User: The target is serum amyloid A protein from Pancrustacea.

Target sequence: MSQRAFVIIFLVWMMATLALSQNPCSAGKMWTNYNAMKAANCRNCDKYFHCQGNYEAVRNCRGILQVATATAISNLREWAQGNDTPDSAADQAANVYGRNGGNCAGRYLGAVNCKWNPRTKKCG

Starting binder: EPDLPPDVRLLYDAAMFVMVDPSSGATKDDKLELLDRLLERLEKRPNGKEYKEFFQKNVADALDAVYN

The two are predicted to dock like this:
């Protein structure tokens, strides 16, 4: 896809989201999971929280702009973390997997040596 | 307004979208922490000081207005 087509697609996306409020439920899910990731401070667990936040923002919220809201917030966070590294590419894959309804616990907990327990909200 | 490269423009638009919505579950401090990280990385780019100043003027002021 050409750079101009990519820019146009993103600009249309951003203009649509600026014309409408974020989905408040979706935004809340993204920020709650981001803050849970920071508070947990669990080794190897960042991708779980990236995935789960996107999953909840899209699947557990009603209304419009769930995907747009989740995408904007996750893209901003990935850029802030350095989106030009292999780790950032893997974080974006986790974001997309969650937005598409993937099994975040199955892919991003024990399978990647993350010891976060989402039921007890404890690491280890 | 500076002539922003496409990727910086997209980042600016995303930042405005995220920072100015008071209905999110984020506190002002959560958003300021994210904004600070964005500004730090932005400043490291070629011509990054100009981009950082533009973001601070527009995004930080908009964020403050939303929470006041």
């Amino acid at each position: 896809m050409s750079q101009r087509a990519f820019v146009i697609i993103f600009l249309v996306w951003m203009m649509a989201t600026l014309a409408l409020s974020q989905n408040p439920c979706s935004a809340g899910k993204m920020w709650t999971n981001y803050n849970a990731m920071k508070a947990a401070n669990c080794r190897n667990c960042d991708k779980y929280f990236h995935c789960q936040g996107n999953y909840e923002a899209v699947r557990n919220c009603r209304g419009i702009l769930q995907v747009a809201t989740a995408t904007a917030i996750s893209n901003l966070r990935e850029w802030a973390q350095g989106n030009d590294t292999p780790d950032s590419a893997a974080d974006q894959a986790a974001n997309v997997y969650g937005r598409n309804g993937g099994n975040c616990a199955g892919r991003y907990l024990g399978a990647v040596n993350c010891k976060w327990n989402p039921r007890t909200k404890k690491c280890g | 307004e500076p002539d922003l490269p496409p990727d910086v423009r997209l980042l600016y638009d995303a930042a405005m979208f995220v920072m100015v919505d008071p209905s999110s579950g984020a506190t002002k401090d959560d958003k300021l922490e994210l904004l600070d990280r964005l500004l730090e990385r932005l400043e490291k780019r070629p011509n990054g000081k100009e981009y950082k100043e533009f973001f601070q003027k527009n995004v930080a002021d908009a964020l403050d207005a939303v929470y006041n």

Expert: All structures and outcomes here are computed predictions, with no experimental check.

User: In the binder, L11 touches target W79, F17 touches target Q22 and A72, and R41 lies against target W79, A80 and G82, hydrogen-bonding to the W79 backbone. Should I expect L11M, F17A and R41D together to leave binding intact, or change it?

Expert: Change it, much for the worse, in the prediction. No reliable pose emerges. Removing an aromatic ring and reversing a charge could both be costly, but their effects can't be separated here.

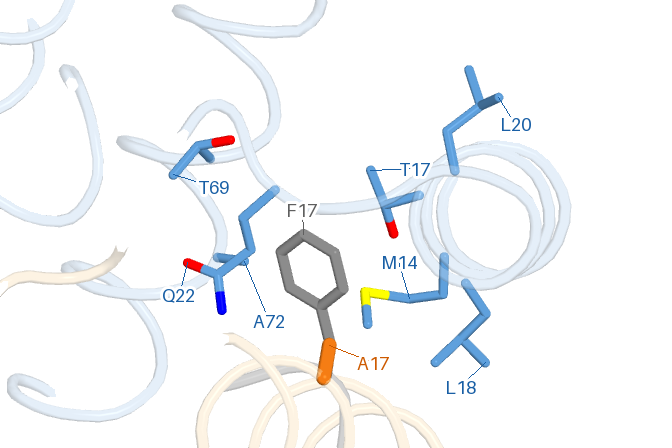
F17A overlaid on the earlier pose, with the old side chain gray, the new one orange and target residues, including L20, Q22 and A72, blue. Only one of the repeated predictions is pictured each time, with dashes for its possible hydrogen bonds; the text counts only contacts that most of the models share.

User: Back in the starting binder, L11 rests on target W79. For L11P, which way does binding move, if at all?

Expert: Upward: predicted binding improves, making this the best design so far. P11 still touches target W79, which binder L10 and A14 now reach too, while binder A15 meets target L76. Binder R41 loses target W79, and binder L38 loses target L76. Proline restricts the backbone, so it may change how the first helix sits.

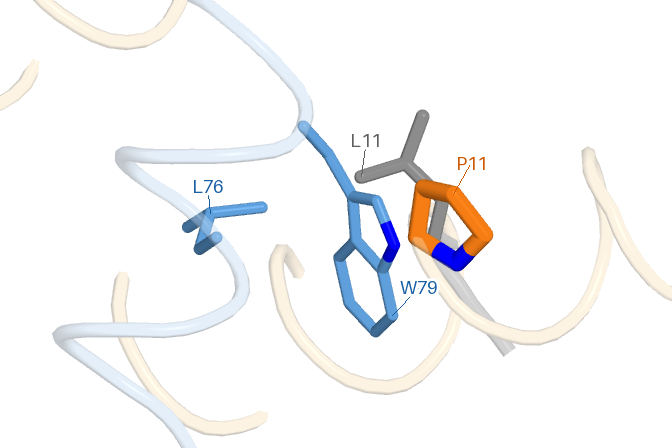
L11P beside target L76 and W79.

User: Binder A26, in the loop between the helices, touches target W31. Describe the binding consequence of A26L.

Expert: Decline, predicted to be large. The binder can't be placed with confidence. There may be little room for a branched side chain against that tryptophan.

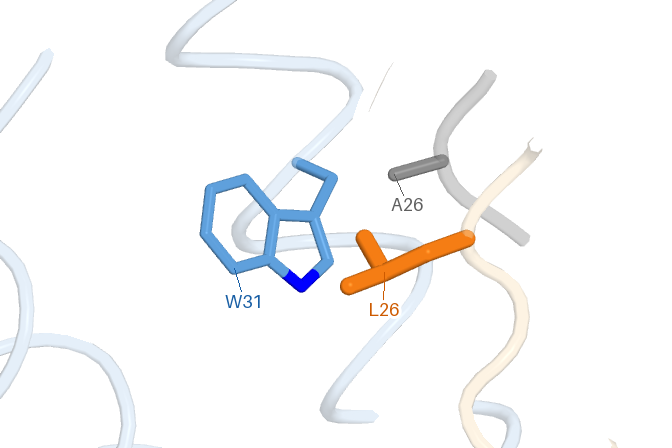
A26L beside target W31.

User: Binder L10, in the first helix, now touches target W79. Tell me whether L10K affects binding.

Expert: It seems to: modelled binding improves, and K10 is carried forward. Lysine also lies against target W79, so the contacts don't explain the gain. Its hydrocarbon stem may cover the ring while its charged tip stays in water.

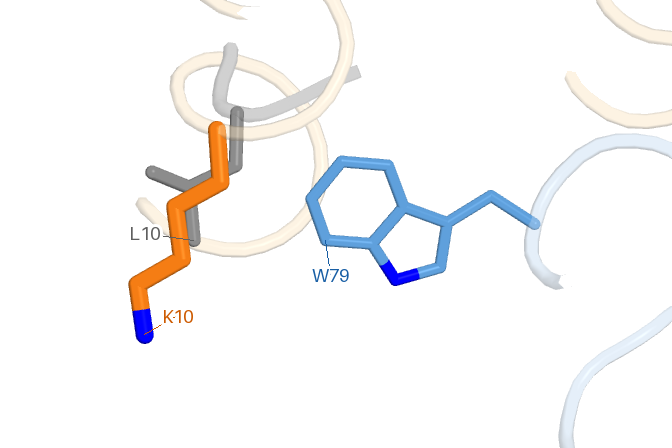
L10K beside target W79.

User: Binder M19 touches target L76, binder D21 hydrogen-bonds to the backbone of target Q22, and binder L38, in the second helix, touches target W79 and A80. Should I expect M19L, D21S and L38Y to change binding?

Expert: Yes, for the better, by prediction, and this becomes the best design so far. Each new residue keeps the same partners, although S21 lacks the hydrogen bond. Binder A14 shifts from target W79 to A72 and L76, and binder F17 reaches target L65, while binder F17 and V18 lose backbone hydrogen bonds to target Q22. Better nonpolar packing may outweigh those losses, but no single mutation can take the credit.

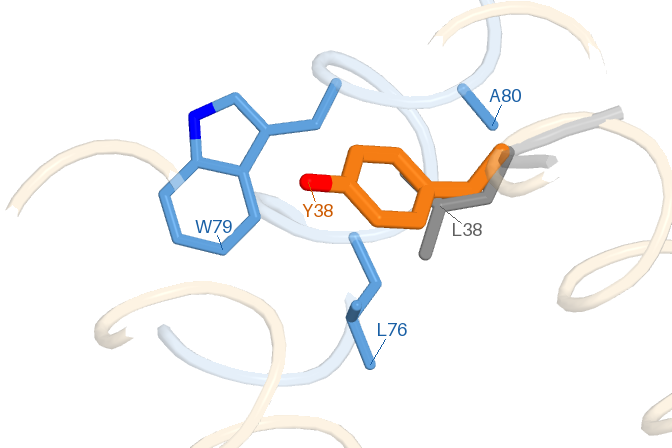
L38Y with target L76, W79 and A80.

User: In the first helix, A14 touches target A72 and L76, A15 touches target L76, and F17 sits among target L20, S21, Q22, L65, A68 and A72. For A14L, A15M and F17Q together, what is the direction of any change?

Expert: Downward: predicted binding deteriorates sharply. L14 and M15 keep their partners, and L14 adds target W79, but Q17 holds only target S21, hydrogen-bonding to its backbone. Losing the ring's broad packing is a plausible cause, though the bulkier neighbors may contribute.

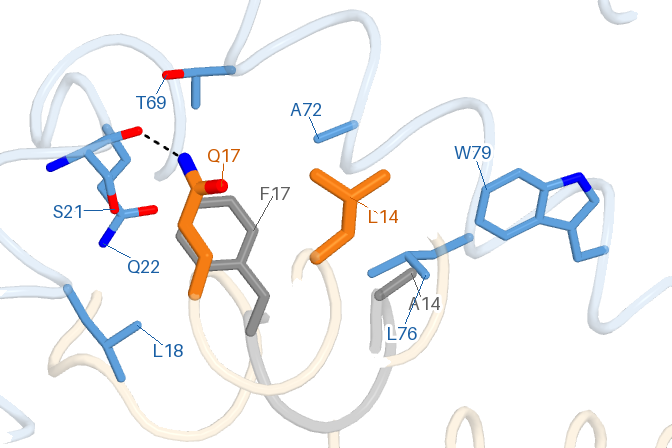
F17Q and A14L with target S21, Q22, A72, L76 and W79.

User: Binder K10 only grazes target W79 in the best design so far. Sum up the effect of reverting it with K10L.

Expert: A steep predicted decline, with no dependable pose. This agrees with the earlier gain from lysine. So slight a contact doesn't explain the size of the effect; charge or a preference for water may matter.

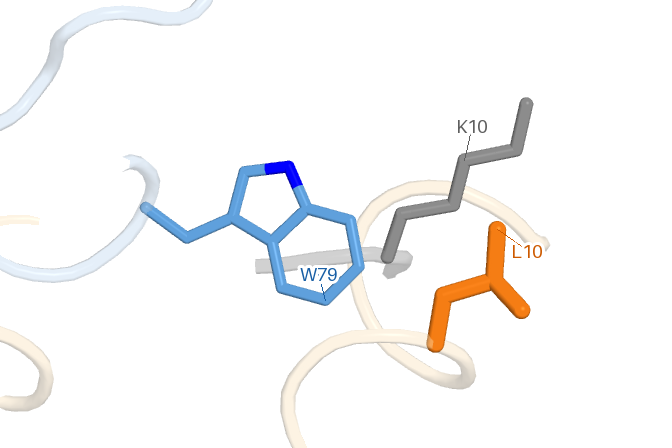
K10L next to target W79.

User: Binder F17 spans target L20 to Q22, L65, A68 and A72. In the loop, S24 skims target A27, G28 and W31, and A26 touches target W31. Do F17Y, S24Q and A26Y affect binding?

Expert: They seem to: computed binding weakens greatly. Y17 hydrogen-bonds to target S21 and Q22 but loses L20, L65 and A68. Q24 stays peripheral, Y26 still touches target W31, and binder A14 leaves target A72 and L76. The first helix appears less well seated, though any of the mutations could be responsible.

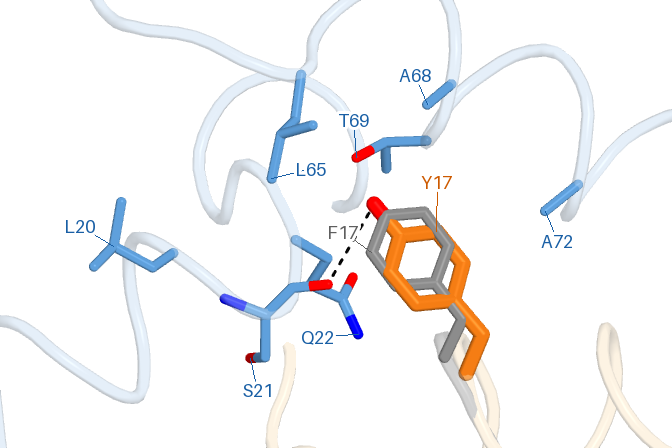
F17Y among target L20, S21, Q22, L65, A68 and A72.

User: Binder S23 brushes target Q22, A27 and W31, binder A26 rests on that W31, and binder R41 touches target A80, Q81 and G82. Would S23N, A26S and R41N leave binding intact?

Expert: No, it is expected to be far worse, and the pose is too uncertain to read contacts from. Serine may suit the tryptophan face less than alanine does, and asparagine lacks arginine's reach and charge, but neither effect is isolated.

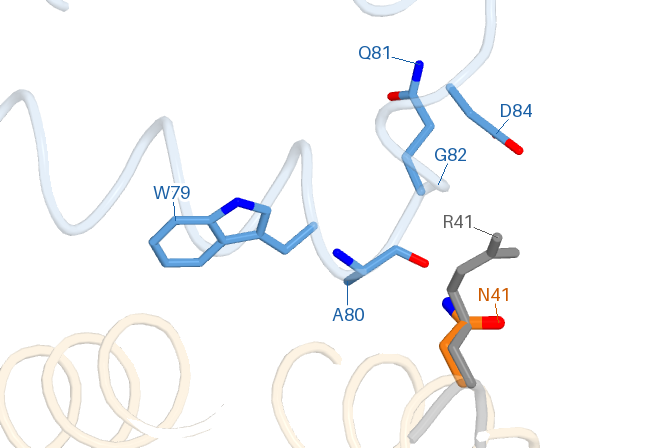
R41N overlaid on the earlier pose, near target A80, Q81, G82 and D84.

User: Binder R41 meets target A80 to G82 from the second helix. For R41Y alone, which way does binding go?

Expert: Downward, and far, in the prediction. No trustworthy pose remains. A flexible, positive side chain may suit this spot, where a target helix ends with exposed backbone carbonyls and target D84 lies nearby. That would also fit the variants carrying aspartate or asparagine here.

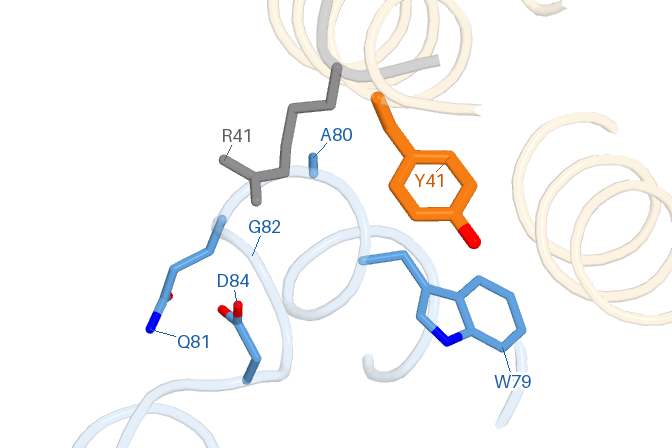
R41Y overlaid on the earlier pose, near target W79, A80, Q81, G82 and D84.

User: Binder A14 sits against target A72 and L76. Give me a word for the consequence of A14N.

Expert: Decline, a large one as modelled. N14 hydrogen-bonds to the backbone of target A72 and touches W79, but alanine's packing is gone, and binder F17 loses target L65 and A68. A larger, polar group probably pushes the helix off this nonpolar patch.

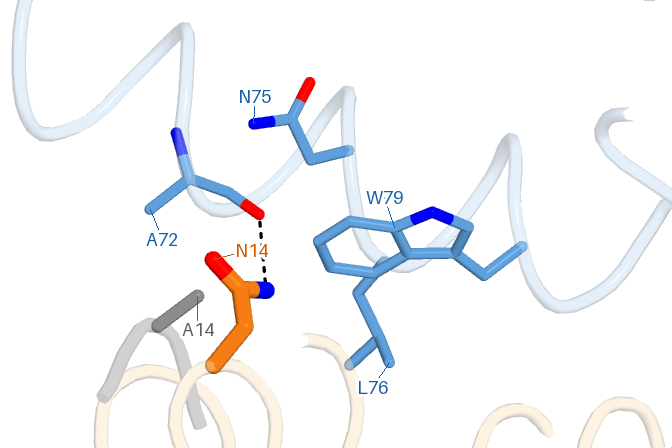
A14N with target A72, N75, L76 and W79.

User: Does A14Y, replacing that same methyl against target A72 and L76, affect binding?

Expert: It appears to: predicted binding is much weaker. Y14 touches target A72, N75 and W79, yet binder A15 loses target L76 and binder F17 again loses target L65 and A68. Alongside the leucine and asparagine variants, this suggests that size is the problem.

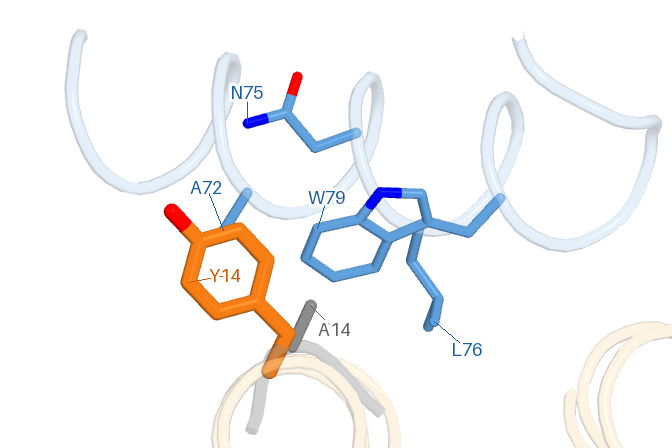
A14Y with target A72, N75, L76 and W79.

User: Binder F17 lies between target L20 to Q22 and target L65, A68 and A72. Should I expect F17W to preserve binding, or change it?

Expert: Change it, and the prediction is much worse. W17 keeps most of those partners, trades target L65 for T69 and adds hydrogen bonds to target L20 and Q22. However, binder A14 loses target A72, binder V18 loses target T69, and binder P22 loses its backbone hydrogen bond to target Q22. The larger ring may fit at its neighbors' expense.

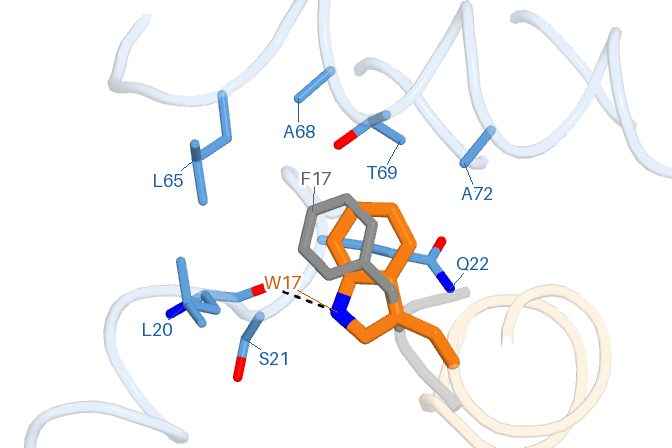
F17W among target L20, Q22, L65, A68, T69 and A72.

User: Binder Y38 leans on target W79 and A80. For Y38F, indicate the direction of any change.

Expert: Downward: computed binding falls steeply. F38 only brushes those residues, binder A14 loses target A72, and binder F17 loses target L65 and A68. The hydroxyl seems to matter, but Y38 shows no hydrogen bond to the target, so the contacts don't say why.

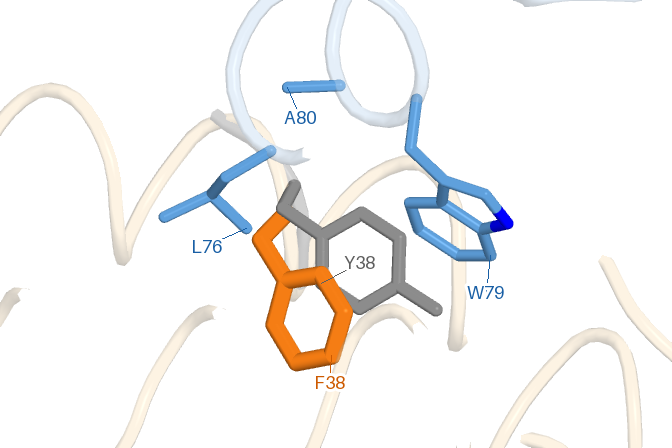
Y38F with target L76, W79 and A80, the earlier binder overlaid on the new pose.

User: F17N replaces the ring lying against target L20 to Q22, L65, A68 and A72. What is the consequence?

Expert: Decline, and a large one is predicted. N17 makes only a hydrogen bond to target S21, and binder A14 leaves target A72 and L76. A new salt bridge from binder R41 to target D84 doesn't compensate. A short amide probably can't fill the space phenylalanine occupies.

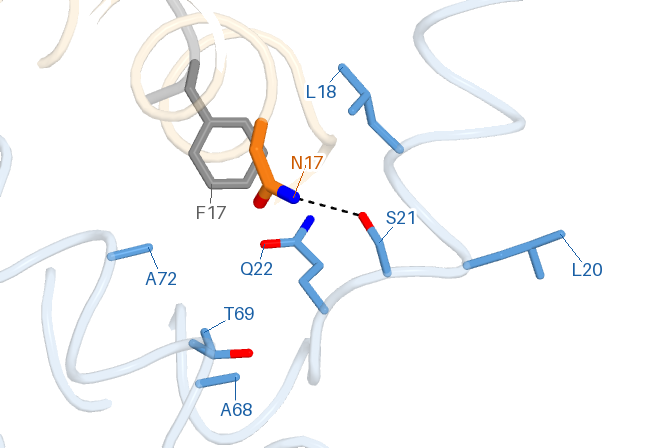
F17N among target L20, S21, Q22, A68 and A72.

User: Binder P11 touches target W79, binder A26 touches target W31, and binder E33 just reaches target K38. Tell me whether P11L, A26Y and E33W affect binding.

Expert: They seem to: modelled binding weakens severely, leaving no convincing pose. The variant undoes the favorable proline and again enlarges position 26. Either could hurt, and the part played by E33W is unknown.

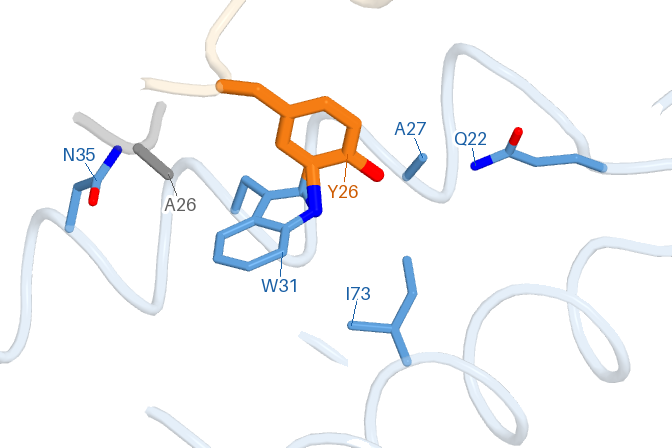
A26Y near target Q22, A27, W31, N35 and I73.

User: Binder A15 touches target L76. In the second helix, L34 touches target W31, L76 and R77, and R37 sits near the like charge of target R77. Should A15I, L34R and R37M leave binding intact, or change it?

Expert: Change it, much for the worse, by prediction, with no clear placement of the binder. R37M could relieve repulsion, but L34R puts a positive charge into a largely nonpolar contact beside target R77, and A15I may crowd target L76. The effects can't be told apart.

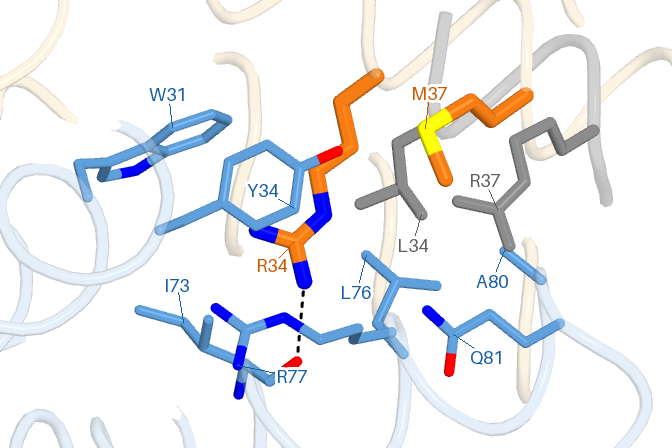
L34R and R37M with target W31, Y34, L76 and R77.

User: Which design is best overall?

Expert: The one carrying L10K, L11P, M19L, D21S and L38Y. It is predicted to bind far better than the start, with a confidently modelled interface.

Its sequence: EPDLPPDVRKPYDAAMFVLVSPSSGATKDDKLELLDRYLERLEKRPNGKEYKEFFQKNVADALDAVYN

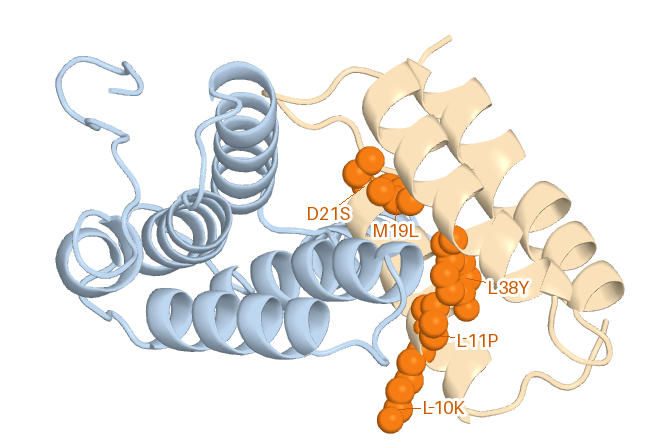
The whole final complex, with the target pale blue, the binder pale orange and side chains that differ from the start as orange spheres.

User: What does this target want from a binder?

Expert: The predictions favor close, mostly nonpolar packing along target A68 to A80, flanked by target L20 to Q22 and W31. In the binder's first helix, they favor phenylalanine at 17, a small alanine at 14, and proline at 11 and lysine at 10 near target W79, with binder A15, V18 and L19 completing the surface. Binder A26 and L34 cover target W31, and binder D30 hydrogen-bonds to target N35, though of those only position 26 is varied alone. Near target W79 to G82, they favor tyrosine over phenylalanine at binder 38, and arginine at 41.

They disfavor extra bulk at binder 14 or 26, a larger or more polar residue at 17, leucine at 10 and, less certainly, a charge at 34. Above all, they favor keeping the first helix seated: variants that gain hydrogen bonds while loosening the packing around binder positions 14 and 17 are consistently predicted to bind worse.